# Side-chain choices in a minibinder for a DUF5085 protein

The target was a DUF5085 domain-containing protein from Sporosarcina.

Target sequence: MEIDIRSLQFDNCLRYETRQKKEDWLIPFNKLEDFIVSQDIYKDGPIFFSVNSNQEDDYTYYLPINAPVQLPEETEFSFQDSFKLEKALFLRQAVGVMDVNVAVQKLKDYAEFNEIELEDTYFFVVHELYNDYIIDLFCPILEAGGKE

Starting binder sequence: MSRRERIIERLEEIYEALRELAIELIDYADELGRESGGTYRWNNRPIYEAIQRIAEIMAEVKNIIAELEAMQ

Predicted complex (target, then binder):
């Protein structure tokens, strides 16, 4: 379980933005899954979410689906046709309930020691294995000269 | 150790083996999507579906264990 550099890519994502407590991180999973059942849409990958380290209550959830979708205007979801992180620090949390602060701190310490500049947003790819979660943490590396 | 206890113990071993296999499949999907430079892709539906099916079996194993424990 070493820190590594990886990219992350998904196609056709449902997107849901919410403000919530850290303890409620699983609640939007049910909301997204219920929605796709209602729309006859199928999951095509694991649910993942992002948190901005400067606005810790702001969560964005992504659910990869099988095809593009047209959404009613009144829905709280949006559609994103592609998602990609070109270059990110990667760390897998393979044990227990989410120890998010420790994992994030490990990435920050690694980046500082190796003089790597990170973006402020952390992505958590969640693999549900019944009563257990394997969480892949990604933090995009900030490329030099670009703050767009 | 009673027969019931031995069966529960074996089911727990099966549960852990399934968990290990699911982790291997996650890593394999990562390997298949990875180019030189560490690309991670999750658009491989058959492997994703296999992982989900294993997780469902893990849940059923735990349900069976709970039922056996309740028979006391």
């Amino acid at each position: 379980m070493e820190i590594d550099i990886r990219s992350l890519q998904f196609d056709n994502c449902l997107r849901y933005e919410t403000r919530q407590k850290k303890e409620d991180w699983l609640i939007p999973f049910n909301k997204l899954e219920d929605f796709i059942v209602s729309q006859d849409i199928y999951k095509d990958g694991p649910i993942f979410f992002s948190v901005n380290s400067n606005q810790e209550d702001d969560y964005t959830y992504y659910l990869p689906i099988n095809a593009p979708v047209q959404l009613p205007e009144e829905t709280e979801f949006s559609f994103q046709d592609s998602f990609k992180l070109e270059k990110a620090l990667f760390l897998r949390q393979a044990v227990g309930v989410m120890d998010v602060n420790v994992a994030v701190q490990k990435l920050k310490d690694y980046a500082e020691f190796n003089e790597i500049e990170l973006e402020d947003t952390y992505f958590f790819v969640v693999h549900e294995l019944y009563n257990d979660y394997i969480i892949d943490l990604f933090c995009p590396i900030l490329e030099a000269g670009g703050k767009e | 150790m009673s027969r019931r206890e031995r069966i529960i113990e074996r089911l727990e071993e099966i549960y852990e083996a399934l968990r290990e296999l699911a982790i291997e499949l996650i890593d394999y999907a990562d390997e298949l999507g990875r180019e030189s430079g560490g690309t991670y892709r999750w658009n491989n539906r058959p492997i994703y579906e296999a992982i989900q099916r294993i997780a469902e079996i893990m849940a059923e194993v735990k349900n069976i264990i709970a039922e056996l424990e309740a028979m006391q």

All structures and outcomes described here were computed, and none was confirmed by experiment.

## The two helices

The first variant combined R19K, D27N and R45K, and the calculation rated it level with the start. The starting design had no reliable binding pose for comparison. In the variant, Lys19 formed a salt bridge with target Asp132, Asn27 hydrogen-bonded to target Arg92, and Lys45 grazed target Asp44. These contacts brought no clear advantage, so the start remained the running best.

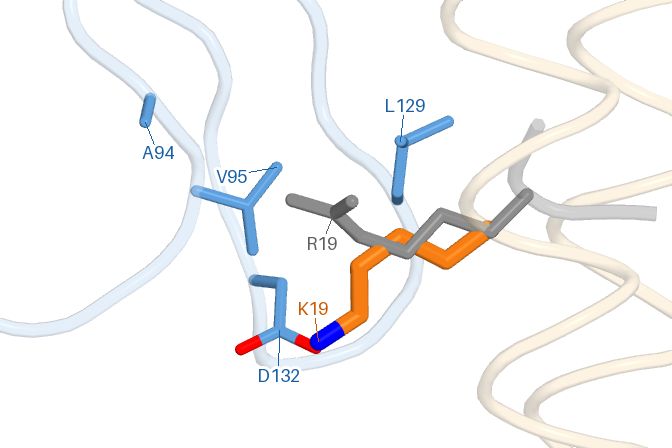
R19K is shown near target Val95 and Asp132, with the old side chain gray, the new one orange and target residues blue. Dashes in these pictures mark polar contacts in a single prediction; the text follows the consensus of the predictions, so the two can differ.

Combining R19K with R41Q in the loop and Y48Q in helix 2 also left the prediction about the same. This variant could not be placed reliably on the target, leaving no contacts to interpret, and it was set aside.

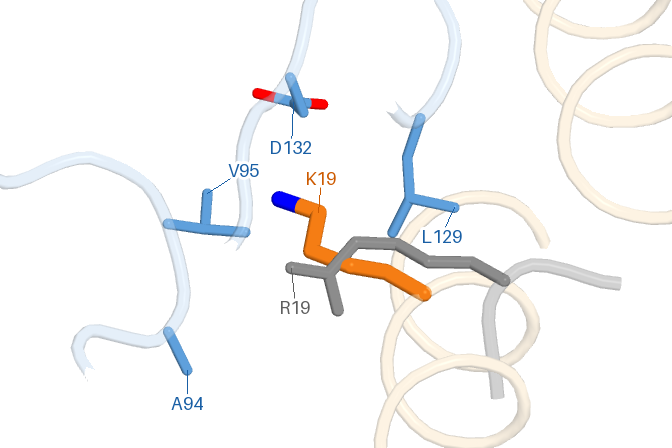
R19K is shown with target Ala94, Val95, Leu129 and Asp132.

Three mutations in helix 2, Y48F, E49H and K62M, were favored by the calculation. A defined pose emerged, with Phe48 lying against the target loop from Lys43 to Pro46, His49 at that loop's edge and Met62 against target Tyr130. Removing a hydroxyl at 48 and a charge at 62 plausibly made both side chains easier to bury, although their effects were not separated. This variant became the running best.

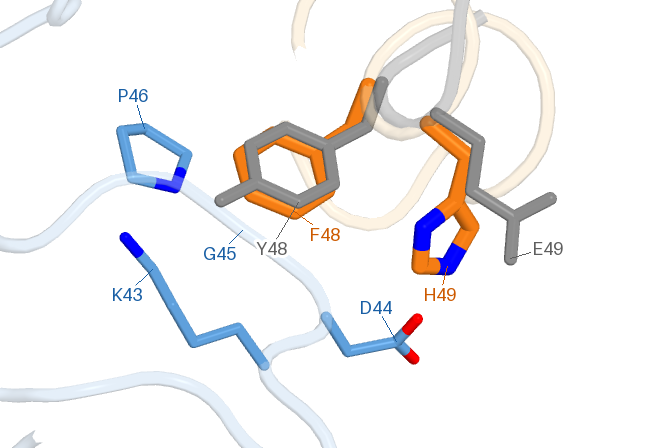
Y48F and E49H are shown beside target Lys43, Asp44, Gly45 and Pro46.

## The middle of helix 1 and the connecting loop

I26Y, Y40H and M58V together were strongly disfavored, and the pose became uncertain. In the running best, Ile26 rested on target His127 and Met58 on target Leu129, while Tyr40 touched target Leu8 and shared a backbone hydrogen bond with target Gln9. Three packing sites had changed at once, so no single mutation could be blamed.

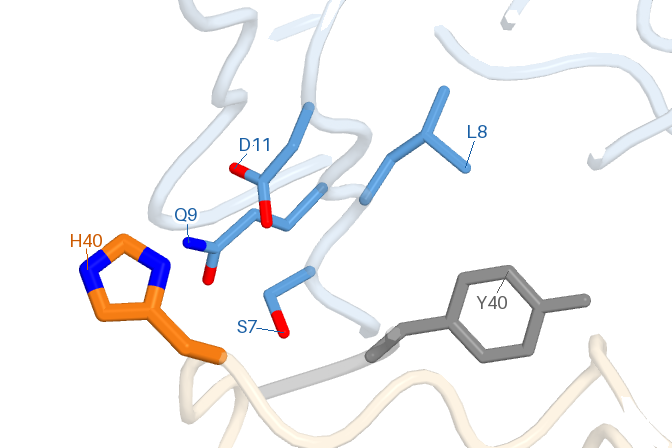
Y40H is shown near target Leu8 and Gln9, with the variant superimposed on the earlier design's pose.

The pair I26T and T39E was expected to hurt. Thr26 still reached target His127, and it added contact with target Ile134 and a backbone hydrogen bond to target Arg92. Glu39 gave up threonine's light contact with target Ser7 and Gln9. Elsewhere, binder Asp30 lost its salt bridge to target Arg92, and binder Met58 shifted from target Leu129 to Tyr130. The new contacts may not have compensated for a smaller, more polar residue at 26.

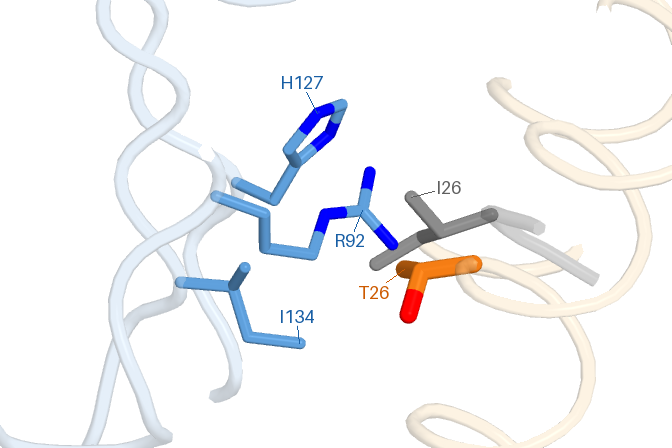
I26T is shown with target Arg92, His127 and Ile134.

The calculation disfavored the next combination, I26V, Y40K and R45W. Val26 kept contact with target His127 and added Arg92 and Ile134. Lys40, however, met target Asp11 in place of Leu8 and Gln9, and Trp45 lost arginine's salt bridge to target Asp44. The altered loop contacts were one possible cause.

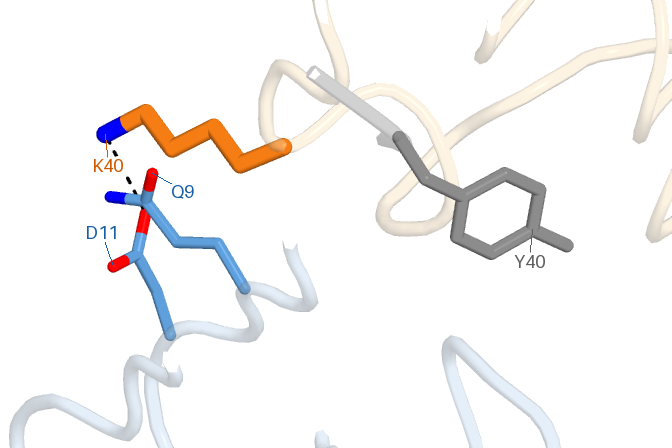
Y40K is shown near target Gln9 and Asp11, with the old binder superimposed on the new pose.

## Salt bridges and neighboring packing sites

Y15D, D30Y and R45Q made little difference to the prediction and were not kept. Asp15 lost tyrosine's packing on target Tyr130, and Gln45 lost the bridge to target Asp44. Tyr30 traded salt bridges with target Arg6 and Arg92 for hydrogen bonds to target His127 and Asp136 and packing on target Phe138. It also removed a negative charge from beside Asp136, so gains and losses may have cancelled.

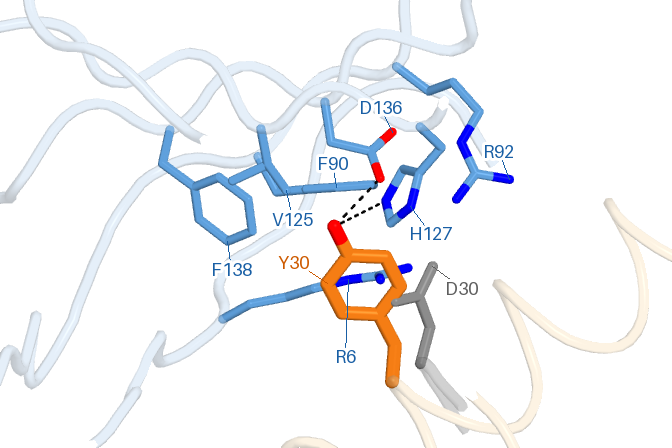
D30Y is shown among target Arg6, Arg92, His127, Asp136 and Phe138.

F48H with A59L was expected to hurt greatly, and no dependable pose remained. Phe48 had covered the target's Lys43 to Pro46 loop, and Ala59 had sat against target Tyr130. Histidine is smaller and more polar than phenylalanine, while leucine needs more room than alanine, so poorer packing or crowding could have been responsible.

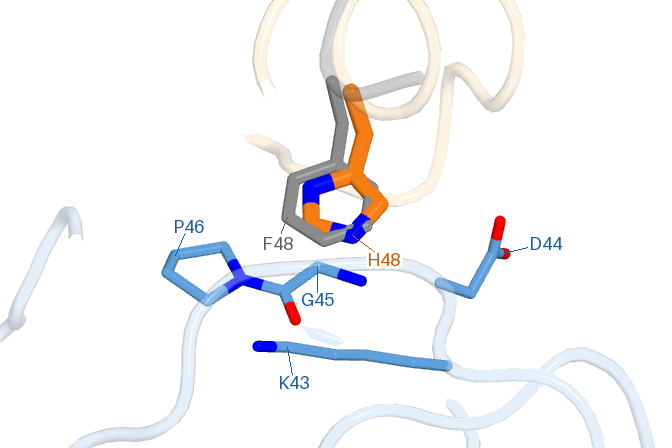
F48H is shown beside target Lys43 through Pro46.

The calculation was indifferent to T39I, R41N and R45K, and the running best stood. Ile39 remained at the margin, near target Ser7, and Asn41 lost arginine's contact with target Gln9. Lys45 preserved the positive charge and the bridge to target Asp44. Binder Asp30 again lost its bridge to target Arg92, suggesting that this pairing was dispensable.

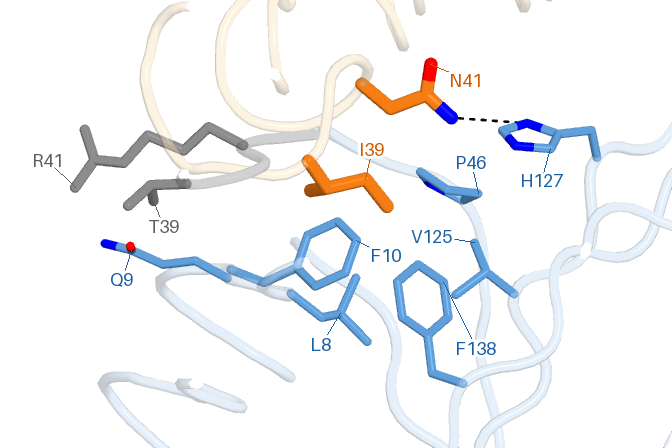
T39I and R41N are shown with target Leu8, Gln9 and Phe10, the old binder overlaid on the new pose.

A variant carrying D30E, R34M and F48Y was disfavored. Glu30 and Tyr48 kept their predecessors' partners. Met34 only brushed target Ser7, whereas Arg34 had bridged to target Asp4 and lain against target Arg6 despite their like charges. That loss may have mattered, as may the longer acid at 30 or the restored hydroxyl at 48.

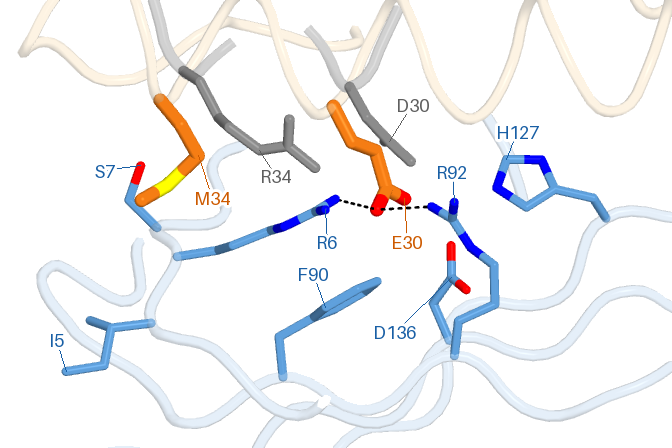
D30E and R34M are shown with target Arg6, Ser7, Arg92 and Asp136.

## Around target Leu129 and Tyr130

Y15F, R41N and A55V were expected to help, and all three entered the running best. Phe15 retained the packing on target Tyr130, and Asn41 only skimmed target Gln9 and Asp11. Where Ala55 had touched only target Leu129, the larger Val55 also reached Tyr130. Binder Ile23 and Ile26 gained contact with Leu129 as binder Ala22 lost it. Fuller hydrophobic packing around this target loop was a plausible explanation.

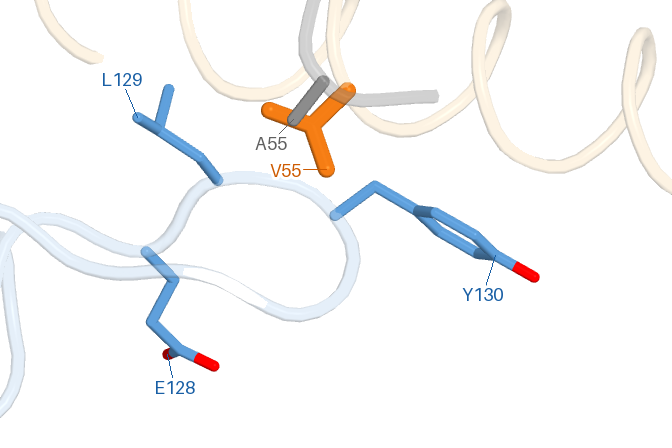
A55V is shown with target Glu128, Leu129 and Tyr130.

F15W and M58V were disfavored by the calculation. Trp15 lost phenylalanine's contact with target Tyr130, while Val58 still touched that ring. Because Y15D had lost the same contact in a neutral variant, this loss was an incomplete explanation. Short, branched valine may also have fitted less well than flexible methionine.

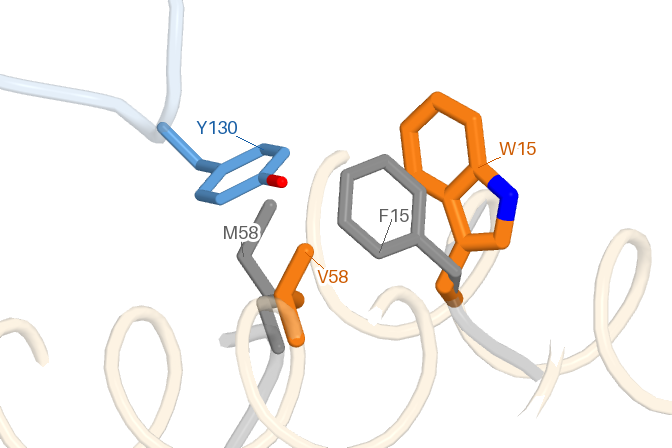
M58V and F15W are shown around target Tyr130.

## The binder loop and the polar contacts of the helices

The calculation favored R19K, T39V and W42Y, which were carried forward. Lys19 kept the salt bridge to target Asp132 and added packing there, while Val39 settled against target Ser7. Binder Arg45 regained its bridge to target Asp44. Yet Tyr42 merely grazed target Asp11, whereas tryptophan had packed on target Phe10, Pro46 and His127, and binder Asn43 also lost contacts. These mixed changes did not clearly explain the result.

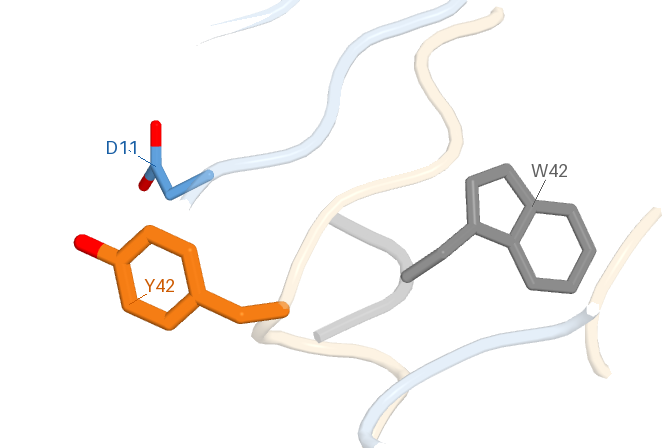
W42Y is shown near target Asp11, with the old binder overlaid on the new pose.

A22P, I26M and D27Q, all in helix 1, were heavily disfavored. Met26 lost isoleucine's contact with target Leu129, and Gln27 lost aspartate's bridge to target Arg92. Binder Lys19 and Ile23 also let go of target Asp132 and Leu129, although binder Asp30 and Tyr42 gained contacts. Proline lacks the amide hydrogen needed for helical hydrogen bonding, so Pro22 may have distorted this stretch.

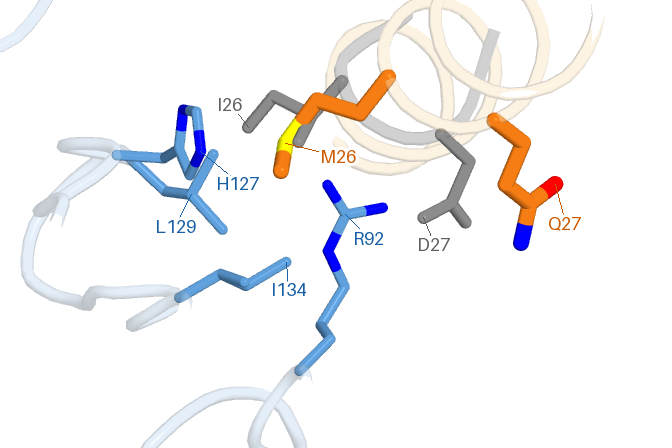
I26M and D27Q are shown with target Arg92, His127, Leu129 and Ile134.

L21I, R34K and Q52E left the prediction essentially unchanged and were dropped. Position 21 stayed out of contact, and Lys34 lay against target Arg6 as arginine had. Glu52 turned a glancing contact with target Lys43 into a salt bridge. Such bridges often yield little, because both charges must shed some water to pair.

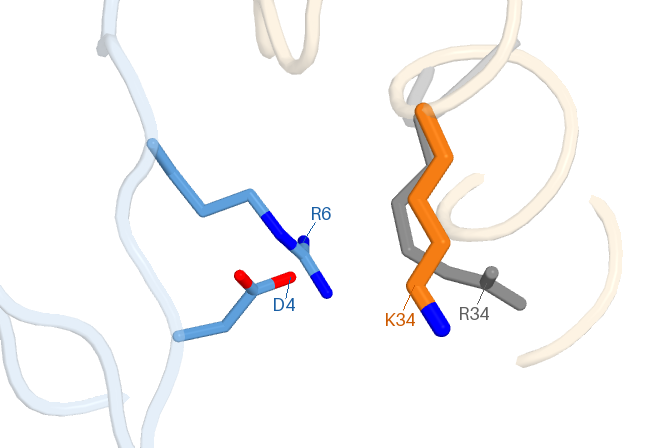
R34K is shown with target Asp4 and Arg6.

K19H with F48Y was expected to hurt. His19 replaced the salt bridge and packing at target Asp132 with a hydrogen bond, consistent with histidine being mostly uncharged. Tyr48 retained only Pro46 of the target loop, and binder His49 lost its packing on target Asp44. Either site could have accounted for the decline.

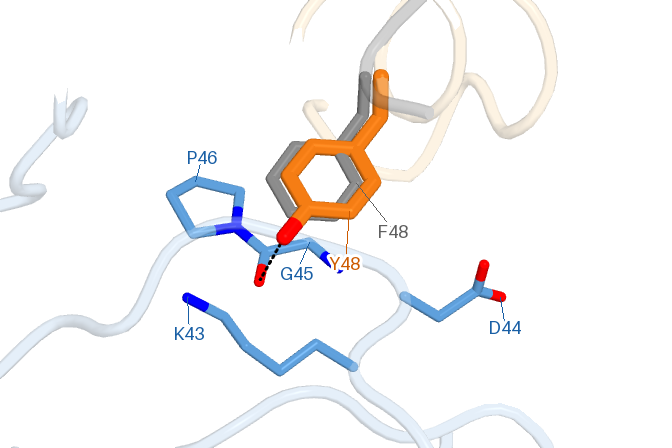
F48Y is shown beside target Lys43, Asp44, Gly45 and Pro46.

G33N and R45K were favored and joined the running best. Asn33 hydrogen-bonded to target Arg6, where glycine had made no lasting contact, and Lys45 maintained the bridge to target Asp44. Binder Tyr42 gained packing on target Leu8 and Val125 and a hydrogen bond to target His127. Part of the benefit may therefore have been indirect, and neither mutation was tested alone.

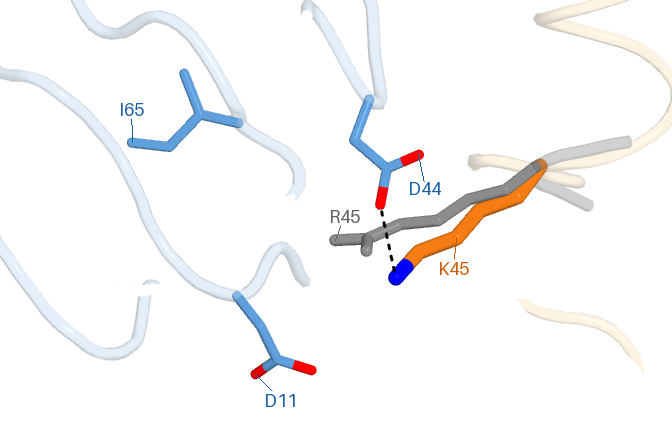
R45K is shown with target Asp11, Asp44 and Ile65.

## The interface as a whole

This last variant was the best overall, and the calculation favored it strongly over the start. It carried Y15F, R19K, G33N, T39V, R41N, W42Y, R45K, Y48F, E49H, A55V and K62M.

Final binder sequence: MSRRERIIERLEEIFEALKELAIELIDYADELNRESGGVYNYNNKPIFHAIQRIVEIMAEVMNIIAELEAMQ

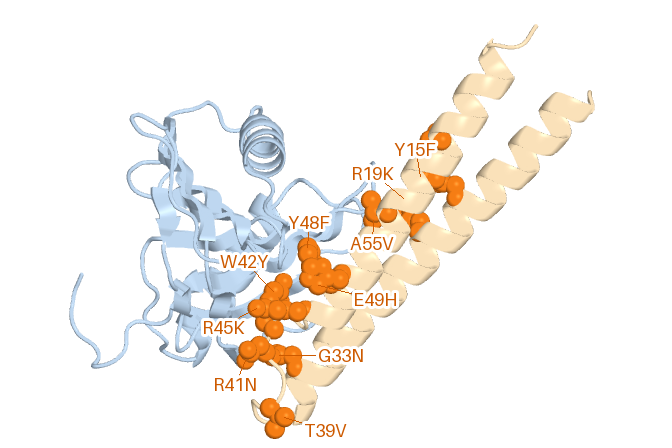
The final complex is shown with the target pale blue, the binder pale orange and side chains that differ from the start as orange spheres.

Because mutations always came in groups, the preferences at single positions remained inferences. The predictions favored nonpolar side chains around target Tyr130, supplied by binder Phe15, Val55, Met58, Ala59 and Met62, with binder Ile23 and Ile26 covering target Leu129 and Ile134. They also favored phenylalanine at 48 against the target's Lys43 to Pro46 loop. In the binder loop, Tyr42 combined ring packing on target Leu8, Phe10, Val125 and Phe138 with hydrogen bonds to target His127 and Asp136.

The favored polar residues complemented the target's charges. Binder Lys19 and Lys45 faced target Asp132 and Asp44, binder Asp27 and Asp30 paired with target Arg92 and Arg6, and binder Asn33 and His49 added hydrogen bonds. Some salt bridges could be gained or lost with little net effect.

The predictions argued against replacing binder Ile26, Tyr40 or Phe48, shortening Met58 to valine, enlarging Ala59 to leucine, or placing proline within helix 1. Every variant that did so was disfavored, even when the substitution was as modest as valine for isoleucine or tyrosine for phenylalanine.